# A nanobody against a PRC-barrel protein, substitution by substitution

The starting design is a nanobody that rests all three of its binding loops, CDR1 to CDR3, against the strands and loops of its target, a PRC-barrel domain-containing protein from Bacillota.

Target: MSMRFTQLQCKEVICVSDGRRLGFVTDVQVEIPSGNVCAIVVPCPARFPGGFGRRDDFIIPWNCIKRIGPDIVLVEAKPDDCRVPRGKPGLPR

Starting design: EVQLVESGGGLVQPGGSLRLSCAASGRTSSTYMLGWFRQAPGKGRELVASIYIKSNTIYYPDSVEGRFTISRDNAKRMVYLQMNSLRAEDTAVYYCAAFVDLPGGREKRYWGQGTQVTVSS

In silico complex, binder last:
């Protein structure tokens, strides 16, 4: 069974251990050359008004996903360990 | 405001079963998650079961999967935790939780007072 990426984008990512809401999926990482989806990408909010400071994404490995429901994606991860600087122009989108 | 009252805790033998109940009252219409957490002495509070309300998605951590079952009765505003095959490491205070959306994208987490579950041989 497959899912279109736009369906995944409608889902909110929640950390199962503490119920922390991480935000919505905006992108995926695809492993090259296999084409396998290896992570989901969830933007972190800017730390300061006006966008000053580093902007980060949560890059959550696919194997941390415990459940994909109709409205949510449940992940088991330490969100701060998944935080990376948002790169230009990010591979696959 | 949401108010949560747990019941059903007690002393039980290893391998035994226990059913916890949680009565919810107050403004529950914006609740997005109902669940059970536990806290053993000297440890942090950890999730044991959750229901995400919109789609009724249920989650259990590996430590209790296959042994614990969360359920709810919406008409009675009750949440239940059936605990089977209990082990000494399940000894903890068990808390009912409701996580609620508030205006402006804020959230509030409500907890009951807790009920003690003790599993001893």
């Amino acid at each position: 069974m497959s899912m279109r990426f736009t369906q995944l984008q409608c889902k909110e990512v929640i950390c199962v251990s503490d119920g922390r809401r991480l935000g919505f999926v905006t992108d995926v990482q695809v492993e090259i050359p296999s084409g396998n989806v290896c992570a989901i990408v969830v933007p972190c909010p800017a730390r300061f008004p006006g966008g000053f400071g580093r902007r980060d994404d949560f890059i959550i490995p696919w194997n941390c996903i415990k459940r994909i429901g109709p409205d949510i994606v449940l992940v088991e991860a330490k969100p701060d360990d998944c935080r990376v600087p948002r790169g230009k122009p990010g591979l696959p989108r | 405001e949401v108010q949560l009252v747990e019941s059903g805790g007690g002393l039980v033998q290893p391998g035994g079963s226990l059913r916890l109940s949680c009565a919810a009252s107050g403004r529950t219409s914006s609740t997005y998650m109902l669940g059970w957490f536990r806290q053993a002495p000297g440890k942090g509070r950890e999730l044991v079961a959750s229901i995400y309300i919109k789609s009724n998605t249920i989650y259990y951590p590996d430590s209790v999967e296959g042994r614990f079952t969360i359920s709810r009765d919406n008409a009675k505003r009750m949440v239940y935790l059936q605990m089977n095959s209990l082990r000494a490491e399940d000894t903890a205070v068990y808390y009912c939780a409701a996580f609620v959306d508030l205006p402006g994208g804020r959230e509030k987490r409500y907890w009951g007072q807790g009920t003690q579950v003790t599993v001893s041989s």

Numbering runs sequentially along each chain, not by an antibody scheme. The binder's CDR2 covers a hydrophobic patch formed by target Ile14, Val16, Ile72 and Leu74. Binder Tyr32 and Asp101 meet target Arg21, the first by packing and the second through a salt bridge.

All structures and binding effects here are computed predictions, not measurements. Each mutant is made from and compared with the template, the best design so far.

## Lysine in place of Tyr52, tyrosine in place of Ser55

Q: In CDR2, Tyr52 lies against target Ile14, Ile72 and Leu74, while Ser55 touches target Pro70 and hydrogen-bonds to target Asp71. How does binding respond to these substitutions?

A: Predicted binding is greatly impaired, and no reliable pose emerges. Lost packing and added bulk could both contribute.

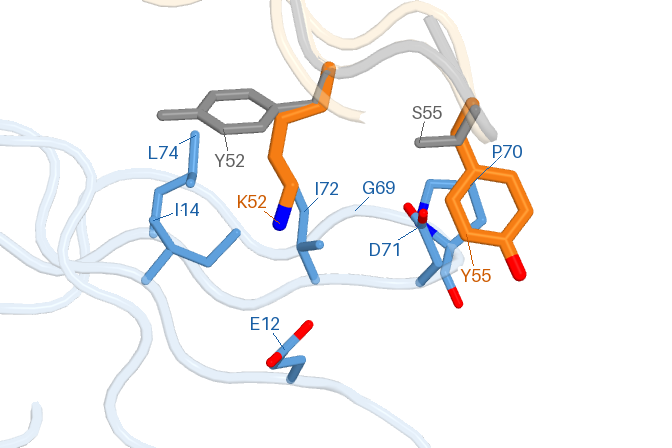
Lysine and tyrosine (orange) in place of Tyr52 and Ser55 (gray), overlaid on the template's pose near target Ile14, Asp71 and Ile72 (blue). These views use one predicted model apiece and draw its polar contacts as dashes; the text follows the consensus of the predictions, so the two can differ.

## Leucine in place of Tyr52

Q: Could leucine, replacing the ring that covers target Ile14, Ile72 and Leu74, weaken the interaction?

A: Yes, it likely weakens it severely. The mutant cannot be placed with confidence, suggesting that hydrophobicity alone does not replace tyrosine's shape and reach.

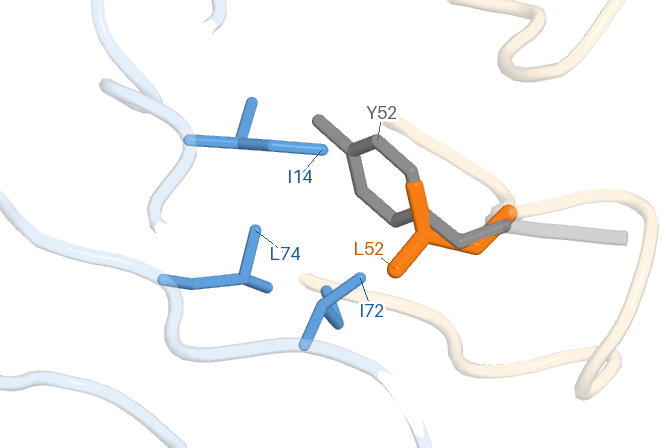
Leucine in place of Tyr52, beside target Ile14, Ile72 and Leu74.

## Phenylalanine in place of Tyr59

Q: Tyr59 in CDR2 rests on target Val16, Lys66 and Leu74. Does the phenylalanine mutant lose affinity?

A: No, predicted affinity is about the same, and the template stays. Phenylalanine keeps those contacts, so the hydroxyl appears dispensable here.

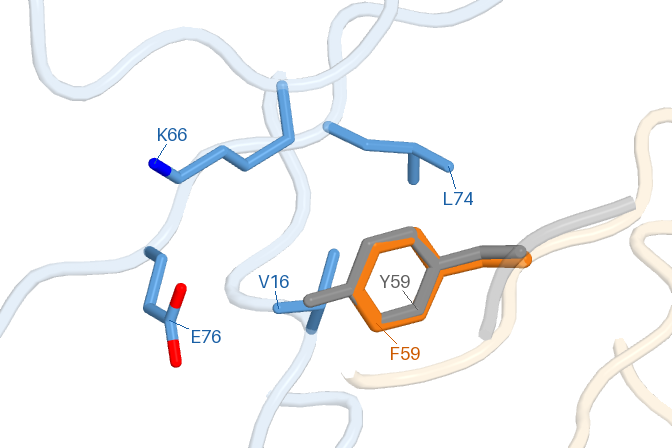
Phenylalanine in place of Tyr59, with target Val16, Lys66 and Leu74.

## Glutamine in place of Thr57

Q: Thr57 in CDR2 sits against target Arg67 and Ile72. What does glutamine do to binding?

A: It impairs predicted binding and leaves the pose uncertain. A longer, more flexible side chain may fit less neatly than compact threonine.

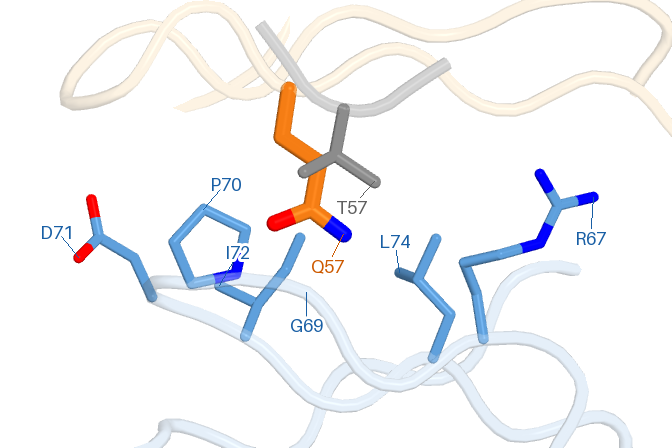
Glutamine in place of Thr57, near target Arg67 and Ile72.

## Lysine in place of Tyr52

Q: Could lysine alone, where Tyr52 meets target Ile14, Ile72 and Leu74, weaken the interaction?

A: Yes, a large loss is expected, with no dependable pose. Removing the ring and bringing a charge to hydrophobic residues are both probably costly.

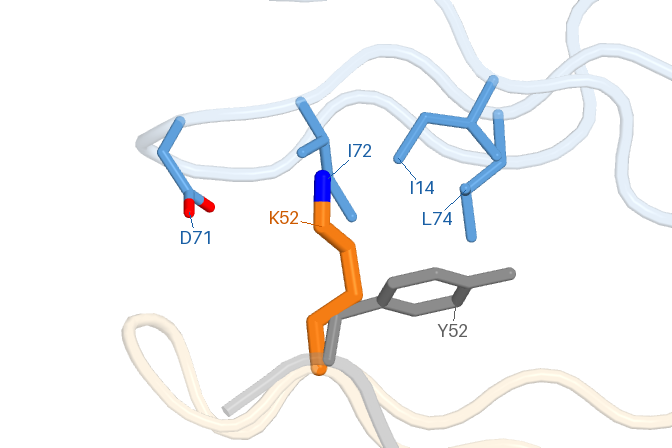
Lysine in place of Tyr52, overlaid on the template's pose by target Ile14, Ile72 and Leu74.

## Threonine in place of Ile58

Q: Ile58 in CDR2 hydrogen-bonds through its backbone to target Arg67. Does the threonine mutant lose affinity?

A: No, it gains predicted affinity and becomes the template. The backbone bond persists. Elsewhere, binder Tyr32 gains contact with target Ile14 and a hydrogen bond to the target's Gly19 backbone, binder Phe99 reaches target Asp18, and binder Ser55 leaves target Pro70. Threonine adds no contact itself, so it may act indirectly on how the loops sit.

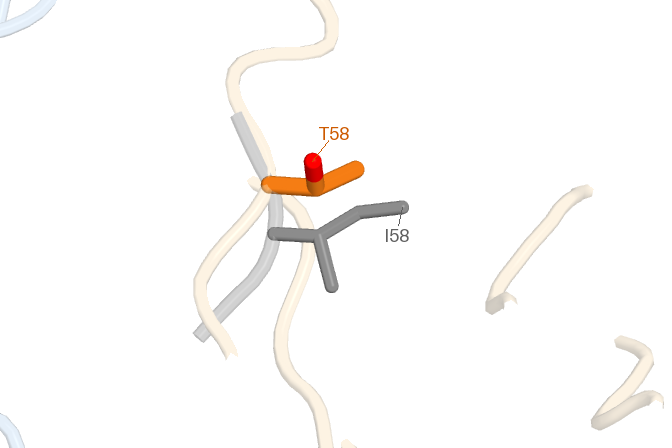
Threonine in place of Ile58, with no target residue close enough to draw.

## Leucine in place of both Tyr52 and Phe99

Q: Tyr52 now hydrogen-bonds to target Glu12 and touches target Ile14, Asp71 and Ile72. Phe99 in CDR3 lies over target Asp18 and Gly19. How does binding fare with two leucines?

A: Predicted binding falls sharply, and no convincing pose appears. The earlier leucine at 52 suggests a sufficient cause, leaving the effect at 99 unknown.

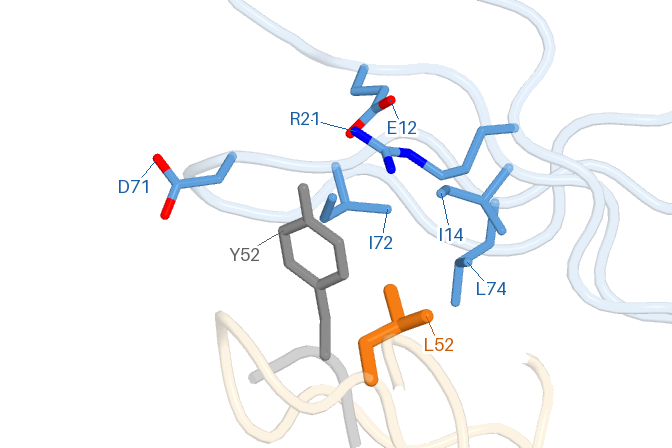
Leucine in place of Tyr52, near target Glu12, Ile14 and Ile72.

## Serine in place of Tyr52

Q: Could serine weaken the interaction where Tyr52 spans target Glu12, Ile14, Asp71 and Ile72?

A: Yes, it likely weakens it. Serine only grazes target Asp71 and Ile72, although binder Ser55 regains target Pro70. It seems too short to reproduce tyrosine's packing or hydrogen bond.

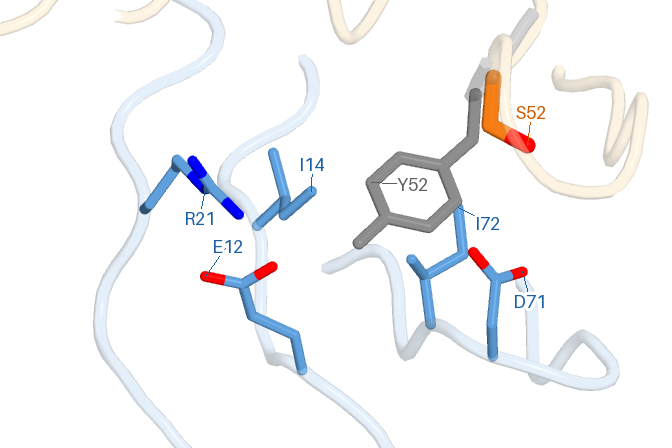
Serine in place of Tyr52, with target Glu12, Asp71 and Ile72.

## Aspartate in place of Tyr32

Q: Tyr32 in CDR1 nestles against target Ile14, Gly19 and Arg21, hydrogen-bonding to that glycine's backbone. Does the aspartate mutant lose affinity?

A: Yes, predicted affinity drops steeply, and the pose is unresolved. Any attraction to target Arg21 apparently cannot repay the loss of tyrosine's ring and reach.

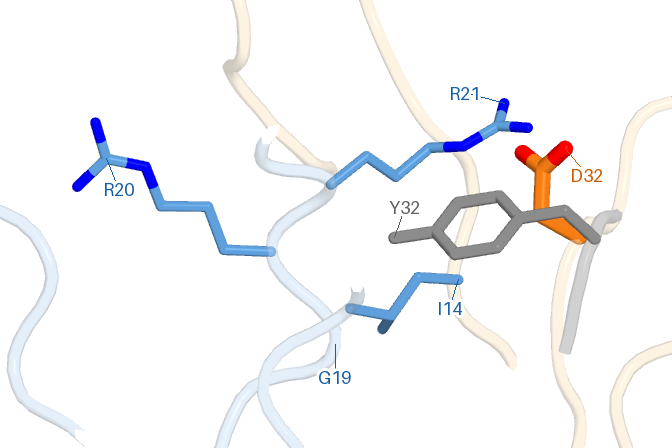
Aspartate in place of Tyr32, overlaid on the template's pose by target Ile14, Gly19 and Arg21.

## Leucine in place of Ser55, glycine in place of Thr57

Q: Ser55 hydrogen-bonds to target Asp71, and Thr57 touches target Arg67 and Ile72. How would you characterise binding after both substitutions?

A: It is predicted to be far weaker, without a trustworthy pose. Leucine lacks the hydroxyl and glycine may loosen the loop, but their effects cannot be separated.

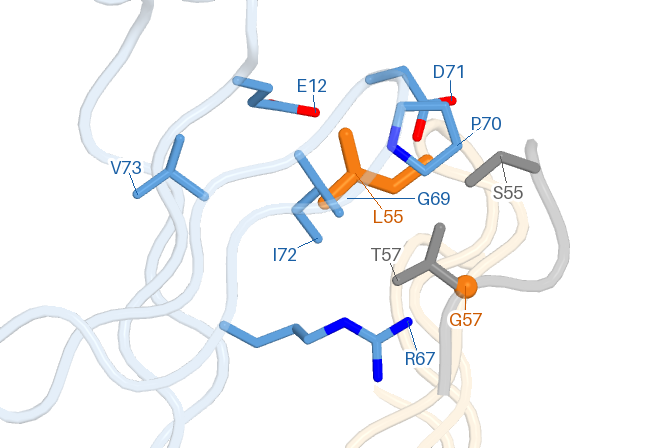
Leucine and glycine in place of Ser55 and Thr57, overlaid on the template's pose near target Arg67, Asp71 and Ile72.

## Arginine in place of Tyr52

Q: Tyr52 touches acidic target residues, Glu12 and Asp71, as well as hydrophobic ones. Could arginine weaken the interaction?

A: Yes, it likely weakens it greatly. No clear pose is found. Despite the nearby acids, the site seems to favor an aromatic ring over a positive charge.

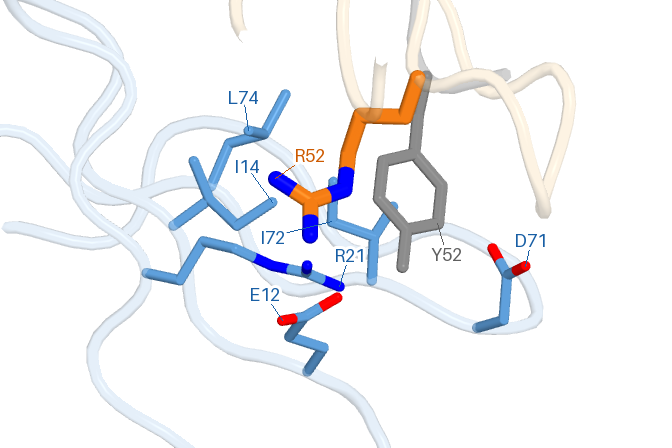
Arginine in place of Tyr52, overlaid on the template's pose among target Glu12, Ile14 and Asp71.

## Leucine in place of both Ser55 and Tyr59

Q: Ser55 bonds to target Asp71, while Tyr59 covers target Val16, Lys66 and Leu74. Does this double mutant lose affinity?

A: Yes, predicted affinity is lost, and its placement is uncertain. The missing serine hydrogen bond may matter, though this pair isolates neither substitution.

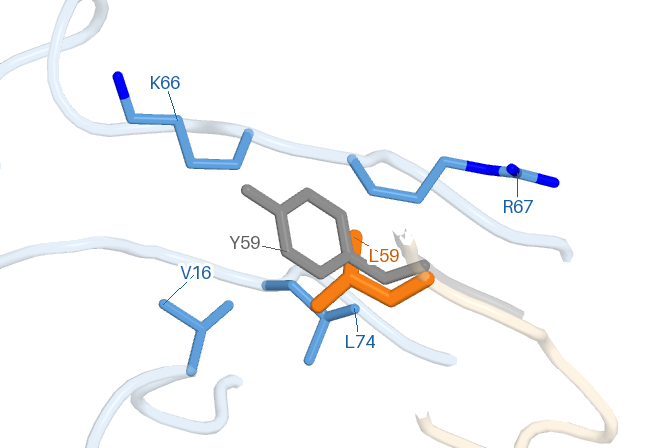
Leucine in place of Tyr59, overlaid on the template's pose beside target Val16, Lys66 and Leu74.

## Asparagine in place of Tyr32, glutamine in place of Thr57

Q: Tyr32 contacts target Ile14, Gly19 and Arg21, and Thr57 contacts target Arg67 and Ile72. What do two amides do to binding?

A: They severely impair predicted binding, leaving no reliable pose. Glutamine was already unfavorable alone, and losing the ring at 32 plausibly adds to the cost.

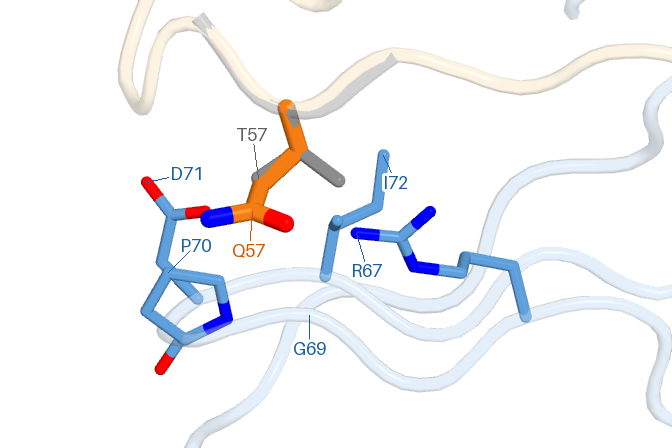
Glutamine in place of Thr57, overlaid on the template's pose near target Arg67 and Ile72.

## Methionine in place of Tyr59

Q: Could methionine weaken the interaction where Tyr59 meets target Val16, Lys66 and Leu74?

A: Yes, much weaker binding is expected, and the pose is unsettled. Since phenylalanine was tolerated, methionine's flexibility or shape is a likelier cause than the missing hydroxyl.

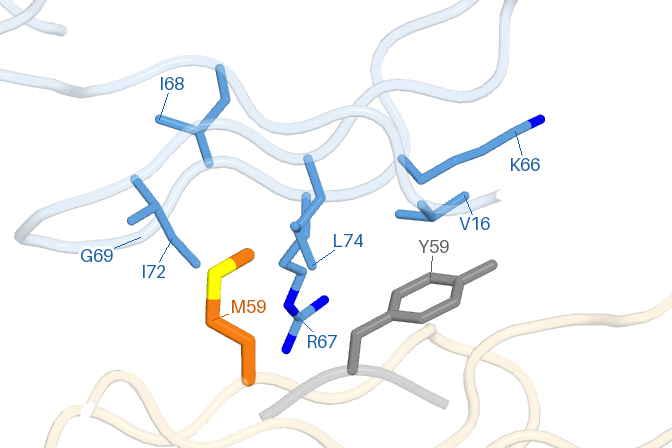
Methionine in place of Tyr59, with target Val16, Lys66 and Leu74.

## Serine in place of Glu107, methionine in place of Arg109

Q: In CDR3, Glu107 lies against target Arg20 and Arg21, hydrogen-bonding to the latter's backbone, and Arg109 touches target Asp18. Does the mutant lacking both charges lose affinity?

A: No, predicted affinity rises, and both substitutions enter the template. Ser107 only brushes the target loop from Asp18 to Arg21, while Met109 packs against its Asp18 and Gly19.

Elsewhere, binder Met33 reaches target Leu74, Tyr52 hydrogen-bonds to target Arg21, and Tyr59 meets target Arg67. Binder Leu47, Thr57 and Thr58 lose their contacts with target Val16, Ile72 and Arg67, respectively. The gain may reflect this wider resettling, and neither substitution can be credited alone.

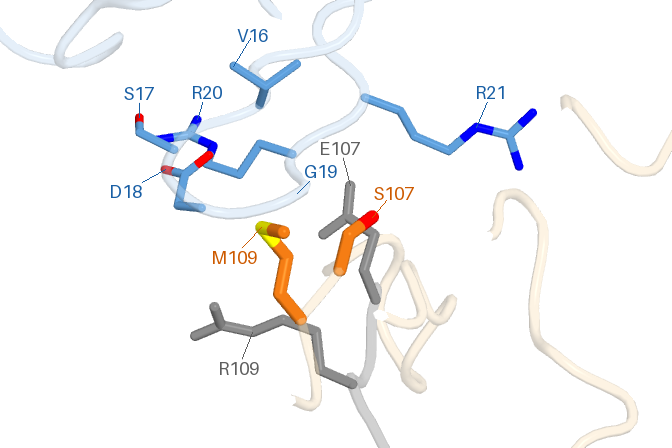
Serine and methionine in place of Glu107 and Arg109, along target Asp18 to Arg21.

## Leucine in place of Tyr59

Q: Tyr59 now touches target Arg67, Gly69, Pro70, Ile72 and Leu74, with hydrogen bonds to target Asp71 and the Ile72 backbone. How does binding respond to leucine?

A: Predicted binding improves, and this mutant becomes the template. Leucine keeps contact with target Arg67, Gly69, Ile72 and Leu74, while binder Thr57 gains a hydrogen bond to target Asp71. A compact hydrophobic group may suit these shifted surroundings. Its earlier appearance involved another template and a second substitution, either of which could explain the difference.

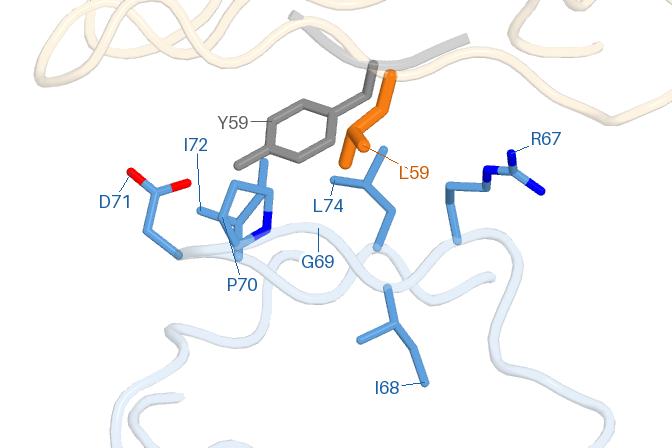
Leucine in place of Tyr59, with target Arg67, Gly69, Ile72 and Leu74.

## Leucine in place of Ser50

Q: Ser50 in CDR2 scarcely reaches target Leu74. Could leucine weaken the interaction?

A: Yes, it likely does. Leucine packs against target Leu74 and binder Phe37 reaches target Val16, but binder Met33 and Phe99 lose those respective partners. Binder Tyr52 also loses its bond to target Arg21. The added bulk seems to displace more than it contributes.

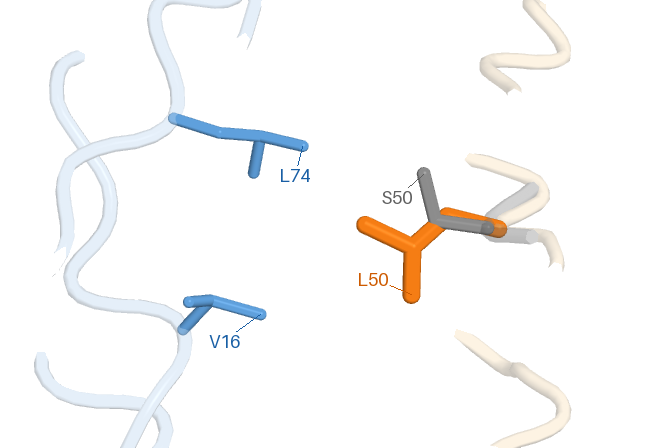
Leucine in place of Ser50, beside target Val16 and Leu74.

## Aspartate in place of Ser55

Q: Ser55 still hydrogen-bonds to target Asp71. Does the aspartate mutant lose affinity?

A: Yes, the predicted loss is large, and no credible pose remains. Replacing a hydrogen-bond donor with a carboxylate probably sets two negative charges against each other.

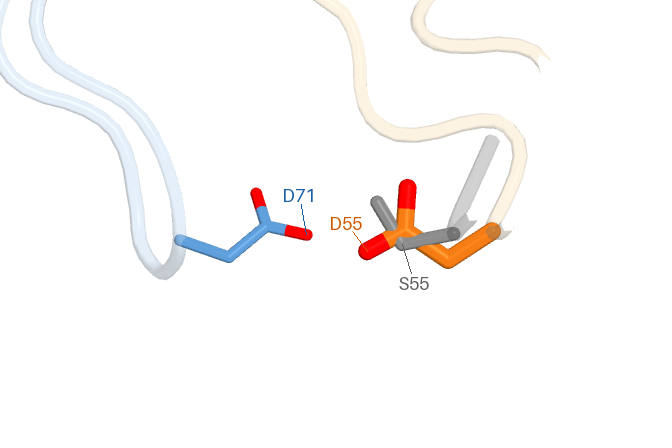
Aspartate in place of Ser55, overlaid on the template's pose next to target Asp71.

## The final design and what the target wants

The best design carries threonine in place of Ile58, leucine in place of Tyr59, serine in place of Glu107 and methionine in place of Arg109. Its predicted binding is far better than the starting design's, and its interface is modelled with moderate confidence.

Final design: EVQLVESGGGLVQPGGSLRLSCAASGRTSSTYMLGWFRQAPGKGRELVASIYIKSNTTLYPDSVEGRFTISRDNAKRMVYLQMNSLRAEDTAVYYCAAFVDLPGGRSKMYWGQGTQVTVSS

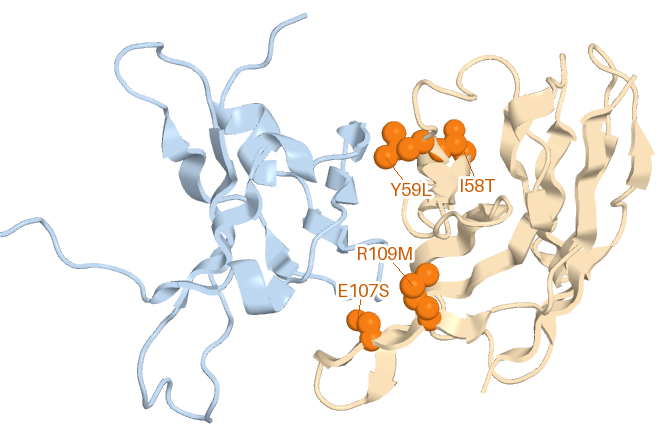
The final complex, with the target pale blue, the binder pale orange and side chains that differ from the start as orange spheres.

The predictions favor tyrosines at binder positions 32 and 52, where rings cover target Ile14 and its neighbors and hydrogen bonds reach target Gly19, Glu12 and Arg21. They favor small hydroxyl-bearing residues at 55 and 57, facing target Asp71, and threonine at 58. Position 59 appears to depend on the pose, suiting a ring near target Val16 and Lys66 but leucine near target Gly69 and Ile72. In CDR3, uncharged Ser107 and Met109 are favored as a pair, with the serine bonding to the target's Gly19 backbone in the final model.

Salt bridges join binder Asp101 to target Arg21, and binder Asp62 and Glu65 to target Arg67, though no mutant tests them. The predictions argue against replacing either anchoring tyrosine, even with a charge that complements its neighbors, and against leucine at 50, aspartate at 55, glutamine at 57 and, at least in the earlier pose, methionine at 59.